Q: A valine sits just short of the target's C-terminus, beside an exposed helical patch. The target is a Nudix hydrolase domain-containing protein from a Planctomycetota bacterium: MNAYKDPAGFGELGLRHEVNVFVFRVADDGIEYLLLQPNPQHDGVWRPVVHPVHLNEDLDHAALRGVREETGISRPFDLIRAEAAPLQEVGDLQLVGWPFAFQVRNPQCAIQDDGQFADIVWQRFDDALQIVTNELHRQNLLQLHLKLVA

The starting minibinder has 92 residues: MRRLERLLDAAERAAREGASPKALEREKLRFAAKFYEEYLRLKARGEISSPSELPRVFPGFPVLKPFAEIVEALERDPRLRERFERLVEEFV

Co-folded model of the target and the binder:
């Protein structure tokens, strides 16, 4: 009788792409990751740099744009992409988080967030993994850290 | 296995010069030590019997292959393990 197609377009979850960029520095005591806490009127959840990927935008370009917009840092010493991009369902949407590690050129660099964040910290891997609670972000942090220390 | 030997060689060079390994080298030693300890804990609990089973625990993470190789090397080569443990104790 009826072929079941969703009248709103196929019954598919929409697919969104974002970059998850773990800005890091190599300090005397090891690798430290930059974590950002949005102002409390949003969600206040600690995260890496997270930015949507625009239509037809190169992933590297999105990663660099995201870091510049959230930290004021334009040029990395190294930009590293992990091999897997995990997918997460968020409501009716699917979200792909493209993982990047962005090494700062100066470990003492200033972060210029223009008031976007309630707090900004540098954290060692174990502490960073505890403070970041979003599972997609946690998977990407783990994957990138393992790549850096392999 | 060559990654681990290069790391240990670098750490031994630093020790001979009265210095510490570079920060990234220390981070690599620290993580390898933590990974090996976790493997031994899982093995002691009967949850894993060999390093070849590690991909089963983490199937979506091909980045773990080098660490499984490190654990296998440490398990099979007492001399390498002794070097590793000594350098971890000294620098980590």
């Amino acid at each position: 009788m009826n072929a079941y197609k969703d009248p709103a377009g196929f019954g598919e979850l929409g697919l969104r792409h974002e970059v998850n960029v773990f800005v890091f520095r190599v300090a005397d005591d090891g690798i430290e990751y930059l974590l950002l806490q949005p102002n409390p009127q949003h969600d206040g959840v600690w995260r890496p740099v997270v930015h949507p990927v625009h239509l037809n935008e190169d992933l590297d370009h999105a990663a660099l744009r995201g870091v510049r917009e959230e930290t004021g840092i334009s040029r990395p010493f190294d930009l590293i992409r992990a091999e897997a991009a995990p997918l997460q369902e968020v409501g009716d949407l699917q979200l792909v988080g493209w993982p990047f590690a962005f090494q700062v050129r100066n470990p003492q660099c200033a972060i210029q967030d223009d008031g976007q964040f309630a707090d900004i910290v540098w954290q060692r891997f174990d502490d960073a993994l505890q403070i970041v609670t979003n599972e997609l972000h946690r998977q990407n942090l783990l994957q990138l850290h393992l790549k850096l220390v392999a | 296995m060559r990654r681990l030997e290069r790391l240990l060689d670098a750490a031994e060079r630093a020790a001979r010069e009265g210095a510490s390994p570079k920060a990234l080298e220390r981070e690599k030693l620290r993580f390898a030590a933590k990974f090996y300890e976790e493997y031994l804990r899982l093995k002691a609990r009967g949850e894993i019997s060999s390093p070849s089973e590690l991909p089963r625990v983490f199937p979506g993470f091909p980045v773990l292959k080098p660490f499984a190789e490190i654990v296998e090397a440490l398990e099979r080569d007492p001399r390498l393990r002794e070097r590793f443990e000594r350098l971890v104790e000294e620098f980590v």

How do they meet?

A: That valine, V149, shares a target helix with L142, H145 and L146. The binder's helices 2 and 4 cover this patch, and helix 2 also reaches the target's V26 to I31 turn. All structures and binding effects here come from computation, not measurement.

Q: Would swapping the binder's F to A at position 61 and F to I at position 67 help or hurt?

A: Hurt, badly, in the prediction. In helix 4, F61 rests on the target's L142, and F67 on L146, V149 and A150. Without both rings, no reliable complex emerges. Lost hydrophobic cover is a likely cause, though neither swap is isolated.

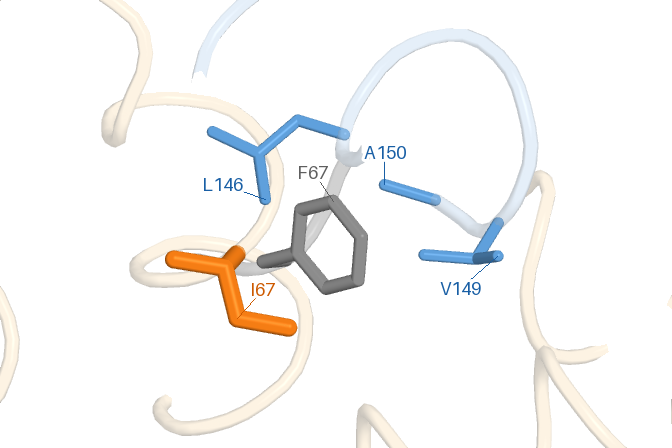
F to I at position 67 by target L146, V149 and A150, with the old side chain gray, the new orange and the target blue. In every panel, a dashed line is a polar contact in that particular model; the discussion ignores those that don't recur across predictions.

Q: Does L to W at position 64 improve affinity?

A: Yes, predicted affinity improves. The leucine in helix 4 touches only the target's L146, while tryptophan spans L142 too, probably burying more hydrophobic surface. Binder F61 and V63 also gain contact with target Q143. This becomes the current lead.

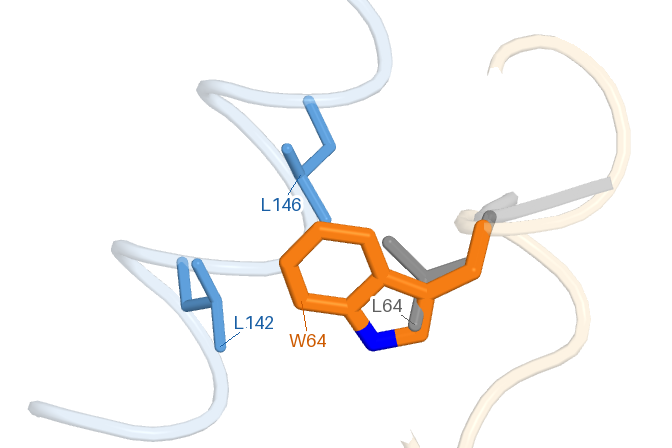
L to W at position 64, with target L142 and L146.

Q: Is complex formation favoured or disfavoured by A to G at position 23?

A: Favoured, as modelled. The alanine in helix 2 only grazes the target's V26, A27 and D28. Glycine forms backbone hydrogen bonds with A27 and D28, perhaps because losing the methyl allows a closer approach. The Q143 contacts go, but this swap joins the current lead.

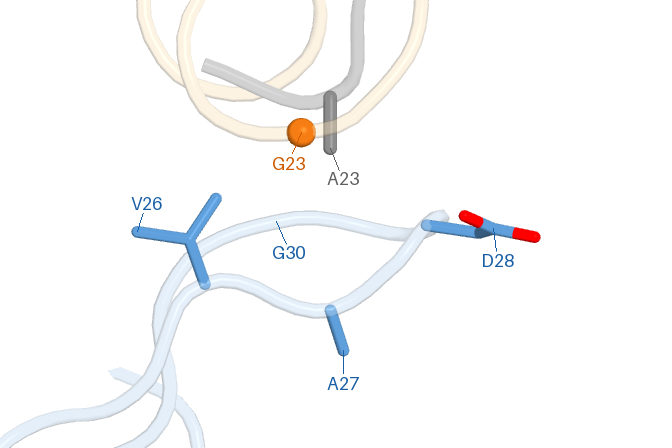
A to G at position 23, with target V26, A27, D28 and G30.

Q: Does E to Q at position 27 make the binder stickier?

A: No, it is predicted to be far less sticky. The binder's E27, in helix 2, hydrogen-bonds to the backbone of target I31 and lies against I31, H145 and V149. Glutamine is similar in size yet yields no dependable pose, suggesting the charged carboxylate matters.

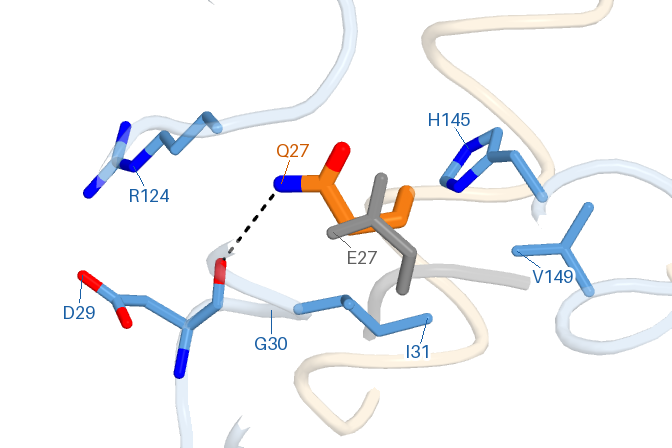
E to Q at position 27, with target residues including I31, H145 and V149.

Q: Would K to I at position 34 help or hurt?

A: Neither, really, in the model. Isoleucine gives up this helix 2 lysine's salt bridge to the target's D126. The binder's R30 pairs with D126 instead, which may compensate. The current lead keeps lysine.

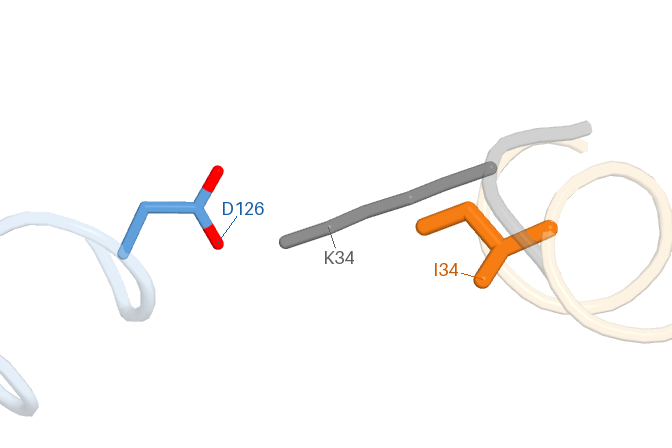
K to I at position 34, with target D126.

Q: Is affinity improved by E to Q at position 27, K to Y at 28 and F to L at 31?

A: No, predicted affinity drops sharply. Along helix 2, K28 normally touches the target's V149, and F31 covers F125, H145, L146 and V149. The variant finds no convincing placement, but glutamine at 27 does that alone, so the other swaps cannot be judged.

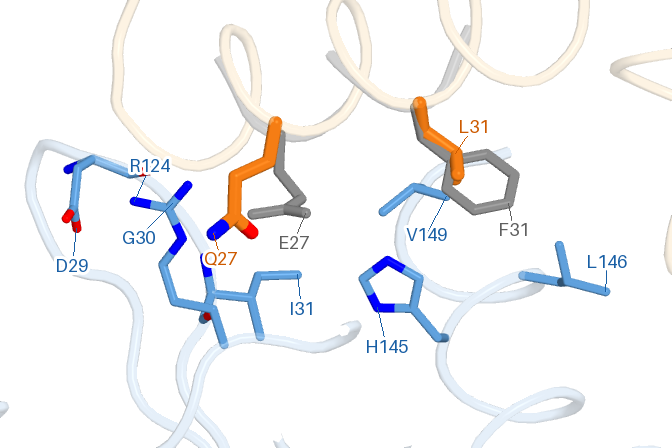
E to Q at 27 and F to L at 31, overlaid on the earlier pose, with target residues including I31, H145 and V149.

Q: Is the complex favoured or disfavoured by K to Y at position 28 alone?

A: Strongly disfavoured, by prediction. The slim, flexible lysine lies along the target's V149, and with tyrosine the pose becomes uncertain. The ring may be too bulky, or the positive charge may be useful near the target's C-terminus.

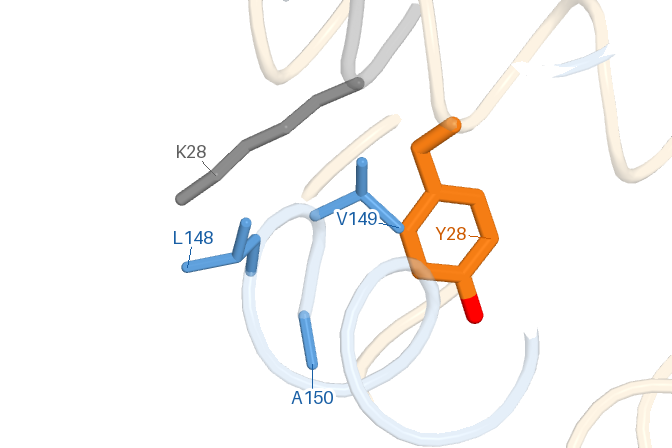
K to Y at position 28, with target L148, V149 and A150.

Q: Is the binder stickier with G to T at position 23, E to Q at 27 and W to I at 64?

A: No, far less sticky in the model, with no trustworthy pose. Threonine could crowd the target's turn, and isoleucine offers L142 and L146 less surface, but the glutamine is enough to account for the result.

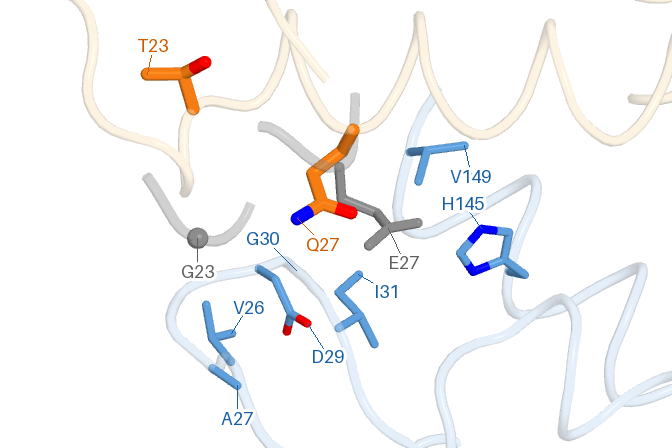
E to Q at 27 and G to T at 23, with target residues including A27, I31 and H145.

Q: Would E to M at position 27 help or hurt?

A: It is predicted to hurt greatly. Methionine could in principle lie against the target's I31 and V149, but it cannot replace glutamate's backbone hydrogen bond, and no settled complex appears. As with glutamine, the missing carboxylate is the likely cause.

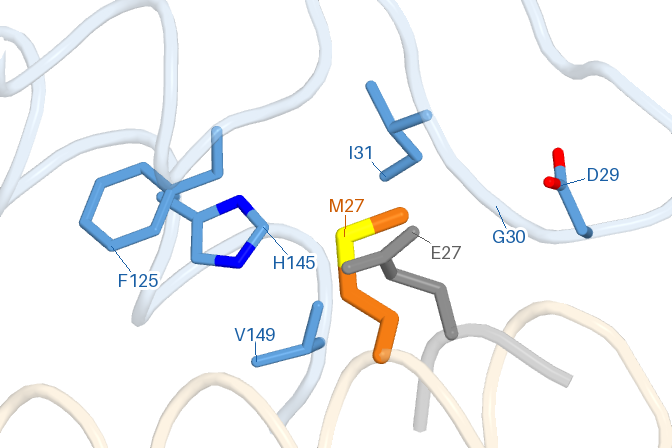
E to M at position 27, with target residues including I31, H145 and V149.

Q: Does affinity improve with F to S at position 31 and W to I at 64?

A: No, predicted affinity drops. Of the phenylalanine's target partners, small, polar serine keeps only V149, and isoleucine loses hold of L142 and L146. A complex still forms, apparently with too little hydrophobic cover. Either swap could be responsible.

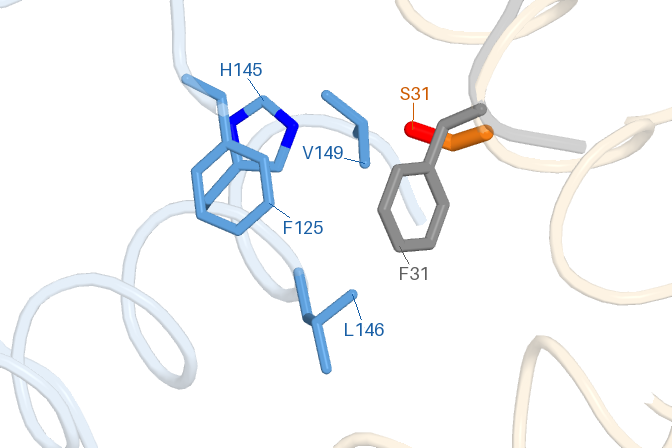
F to S at position 31, with target F125, H145, L146 and V149.

Q: Is complex formation favoured by E to L at position 27, K to W at 28 and F to Y at 67?

A: It is heavily disfavoured in the computation, leaving no credible pose. All three original residues touch the target's V149. Losing the carboxylate and putting a ring at 28 both echo earlier losses, so the tyrosine's own effect is unknown.

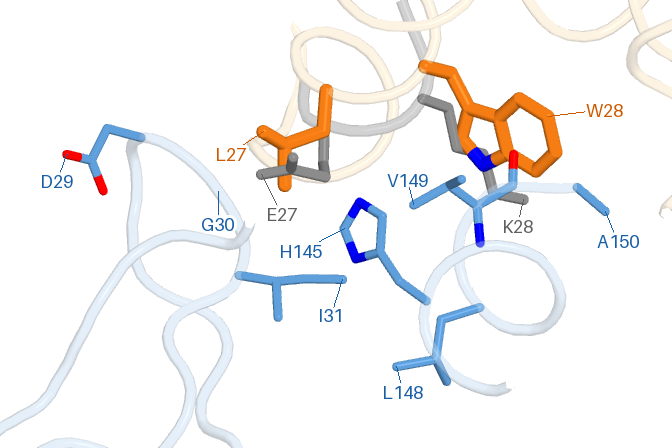
E to L at 27 and K to W at 28, overlaid on the earlier pose, with target residues including I31, H145 and V149.

Q: Do M to S at position 1 and V to A at 63 make the binder stickier?

A: Yes, stickier, as predicted. Position 1 makes no lasting target contact either way, and alanine in helix 4 merely brushes L146, where valine sits against it. Binder R26 gains a salt bridge to target D29, and R3 reaches A150, perhaps through a small shift in fit. Both swaps enter the current lead, with the credit unresolved.

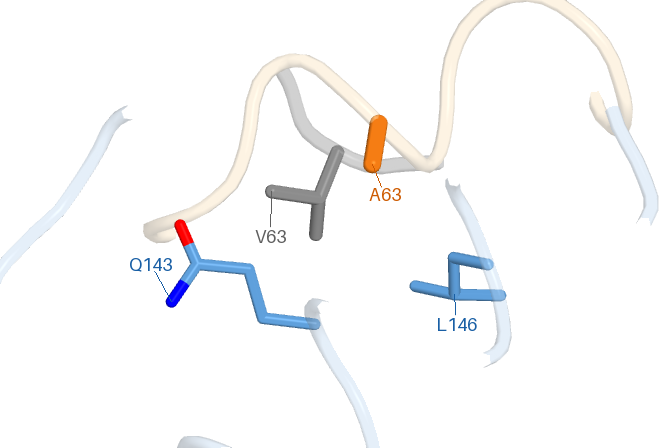
V to A at position 63, with target Q143 and L146.

Q: Would L to A at position 24 and F to M at 67 help or hurt?

A: Hurt severely, the model says, with no clear pose remaining. L24 in helix 2 meets the target's I31, and F67 covers L146, V149 and A150. A shorter side chain and a floppier one plausibly weaken both hydrophobic contacts, though their shares are unknown.

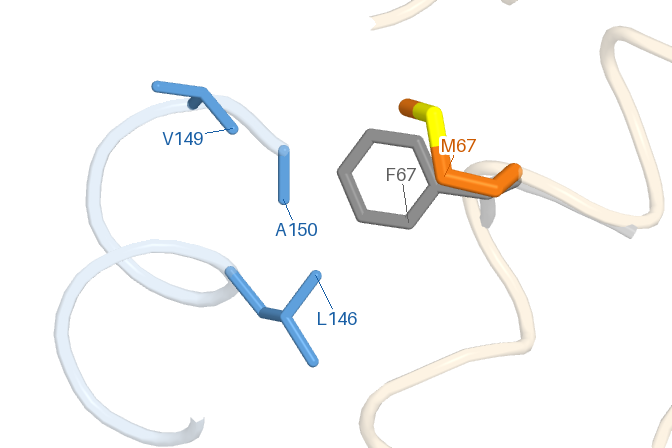
F to M at position 67, overlaid on the earlier pose, with target L146, V149 and A150.

Q: Is affinity improved by R to Y at position 3 and F to L at 31?

A: No, predicted affinity falls steeply, and the placement is unreliable. R3 in helix 1 touches the target's A150, and F31 covers H145, L146 and V149. Leucine may fit poorly, but the variant with serine there keeps a pose, so the tyrosine may contribute.

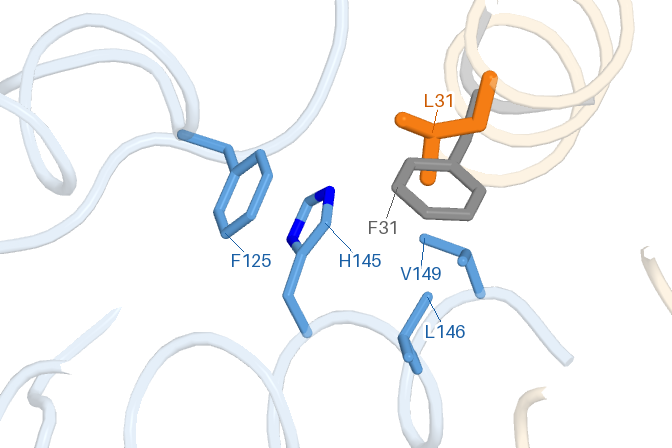
F to L at position 31, with target F125, H145, L146 and V149.

Q: Is the complex favoured or disfavoured by K to N at position 22?

A: Neither; predicted formation is about the same. This loop lysine leans on the target's D28, which the shorter asparagine hardly reaches. Binder G23 loses its backbone hydrogen bonds while E27 gains a salt bridge to target R124, possibly an even trade. The current lead stands.

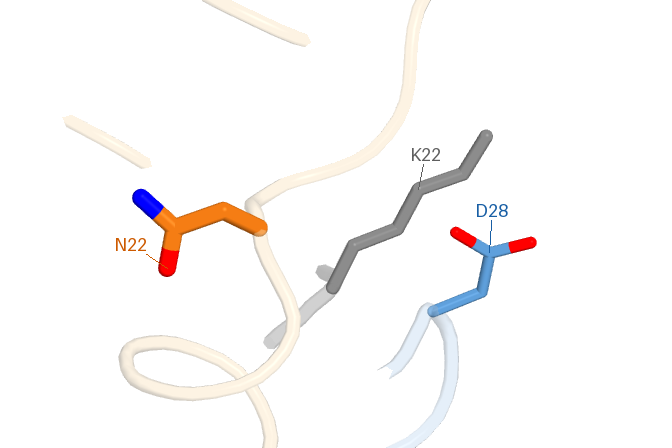
K to N at position 22, with target D28.

Q: Is the binder stickier with R to E at position 16, K to N at 22 and F to L at 58?

A: Yes, it is predicted to be stickier. Positions 16, in helix 1, and 58, in a loop, stay clear of the target. Asparagine again only skims D28, and G23's hydrogen bonds go, while binder R26 bonds to D28's backbone. Since the swap at 22 is neutral alone, the other two probably matter, but the contacts don't explain how. All three are kept.

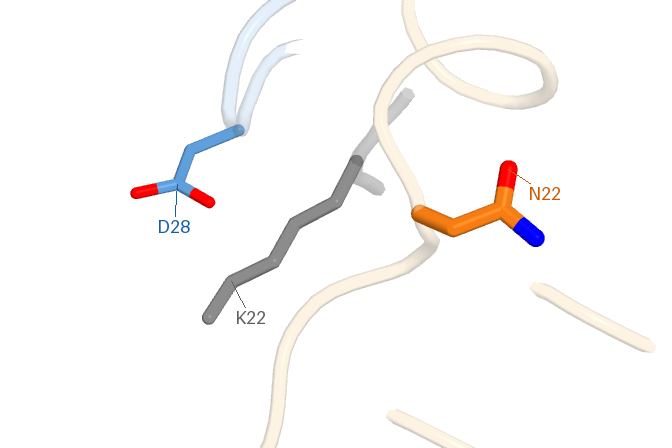
K to N at position 22, with target D28.

Q: Which design is best overall?

A: That last variant, predicted to bind far better than the start. It carries S1, E16, N22, G23, L58, A63 and W64: SRRLERLLDAAERAAEEGASPNGLEREKLRFAAKFYEEYLRLKARGEISSPSELPRVLPGFPAWKPFAEIVEALERDPRLRERFERLVEEFV

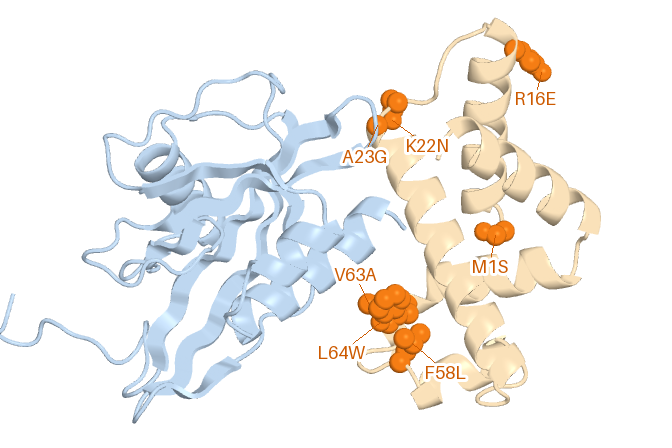
The final complex, with the target pale blue, the binder pale orange and the changed side chains as orange spheres.

Q: What does this target want from a binder?

A: The predictions favour broad hydrophobic cover of the target's L142, H145, L146, V149 and A150, supplied by the binder's F31, W64 and F67. Tryptophan beats leucine at 64, while the evidence for 31 and 67 comes from combined swaps, as it does for L24 against target I31.

They also favour glutamate at binder position 27, bonded to the target's I31 backbone, slender lysine at 28 beside V149, and glycine over alanine at 23 next to the turn. The contacts of K22 and K34 appear dispensable. Avoid neutral replacements at 27 and aromatic bulk at 28, and be wary of shrinking the rings over the hydrophobic patch.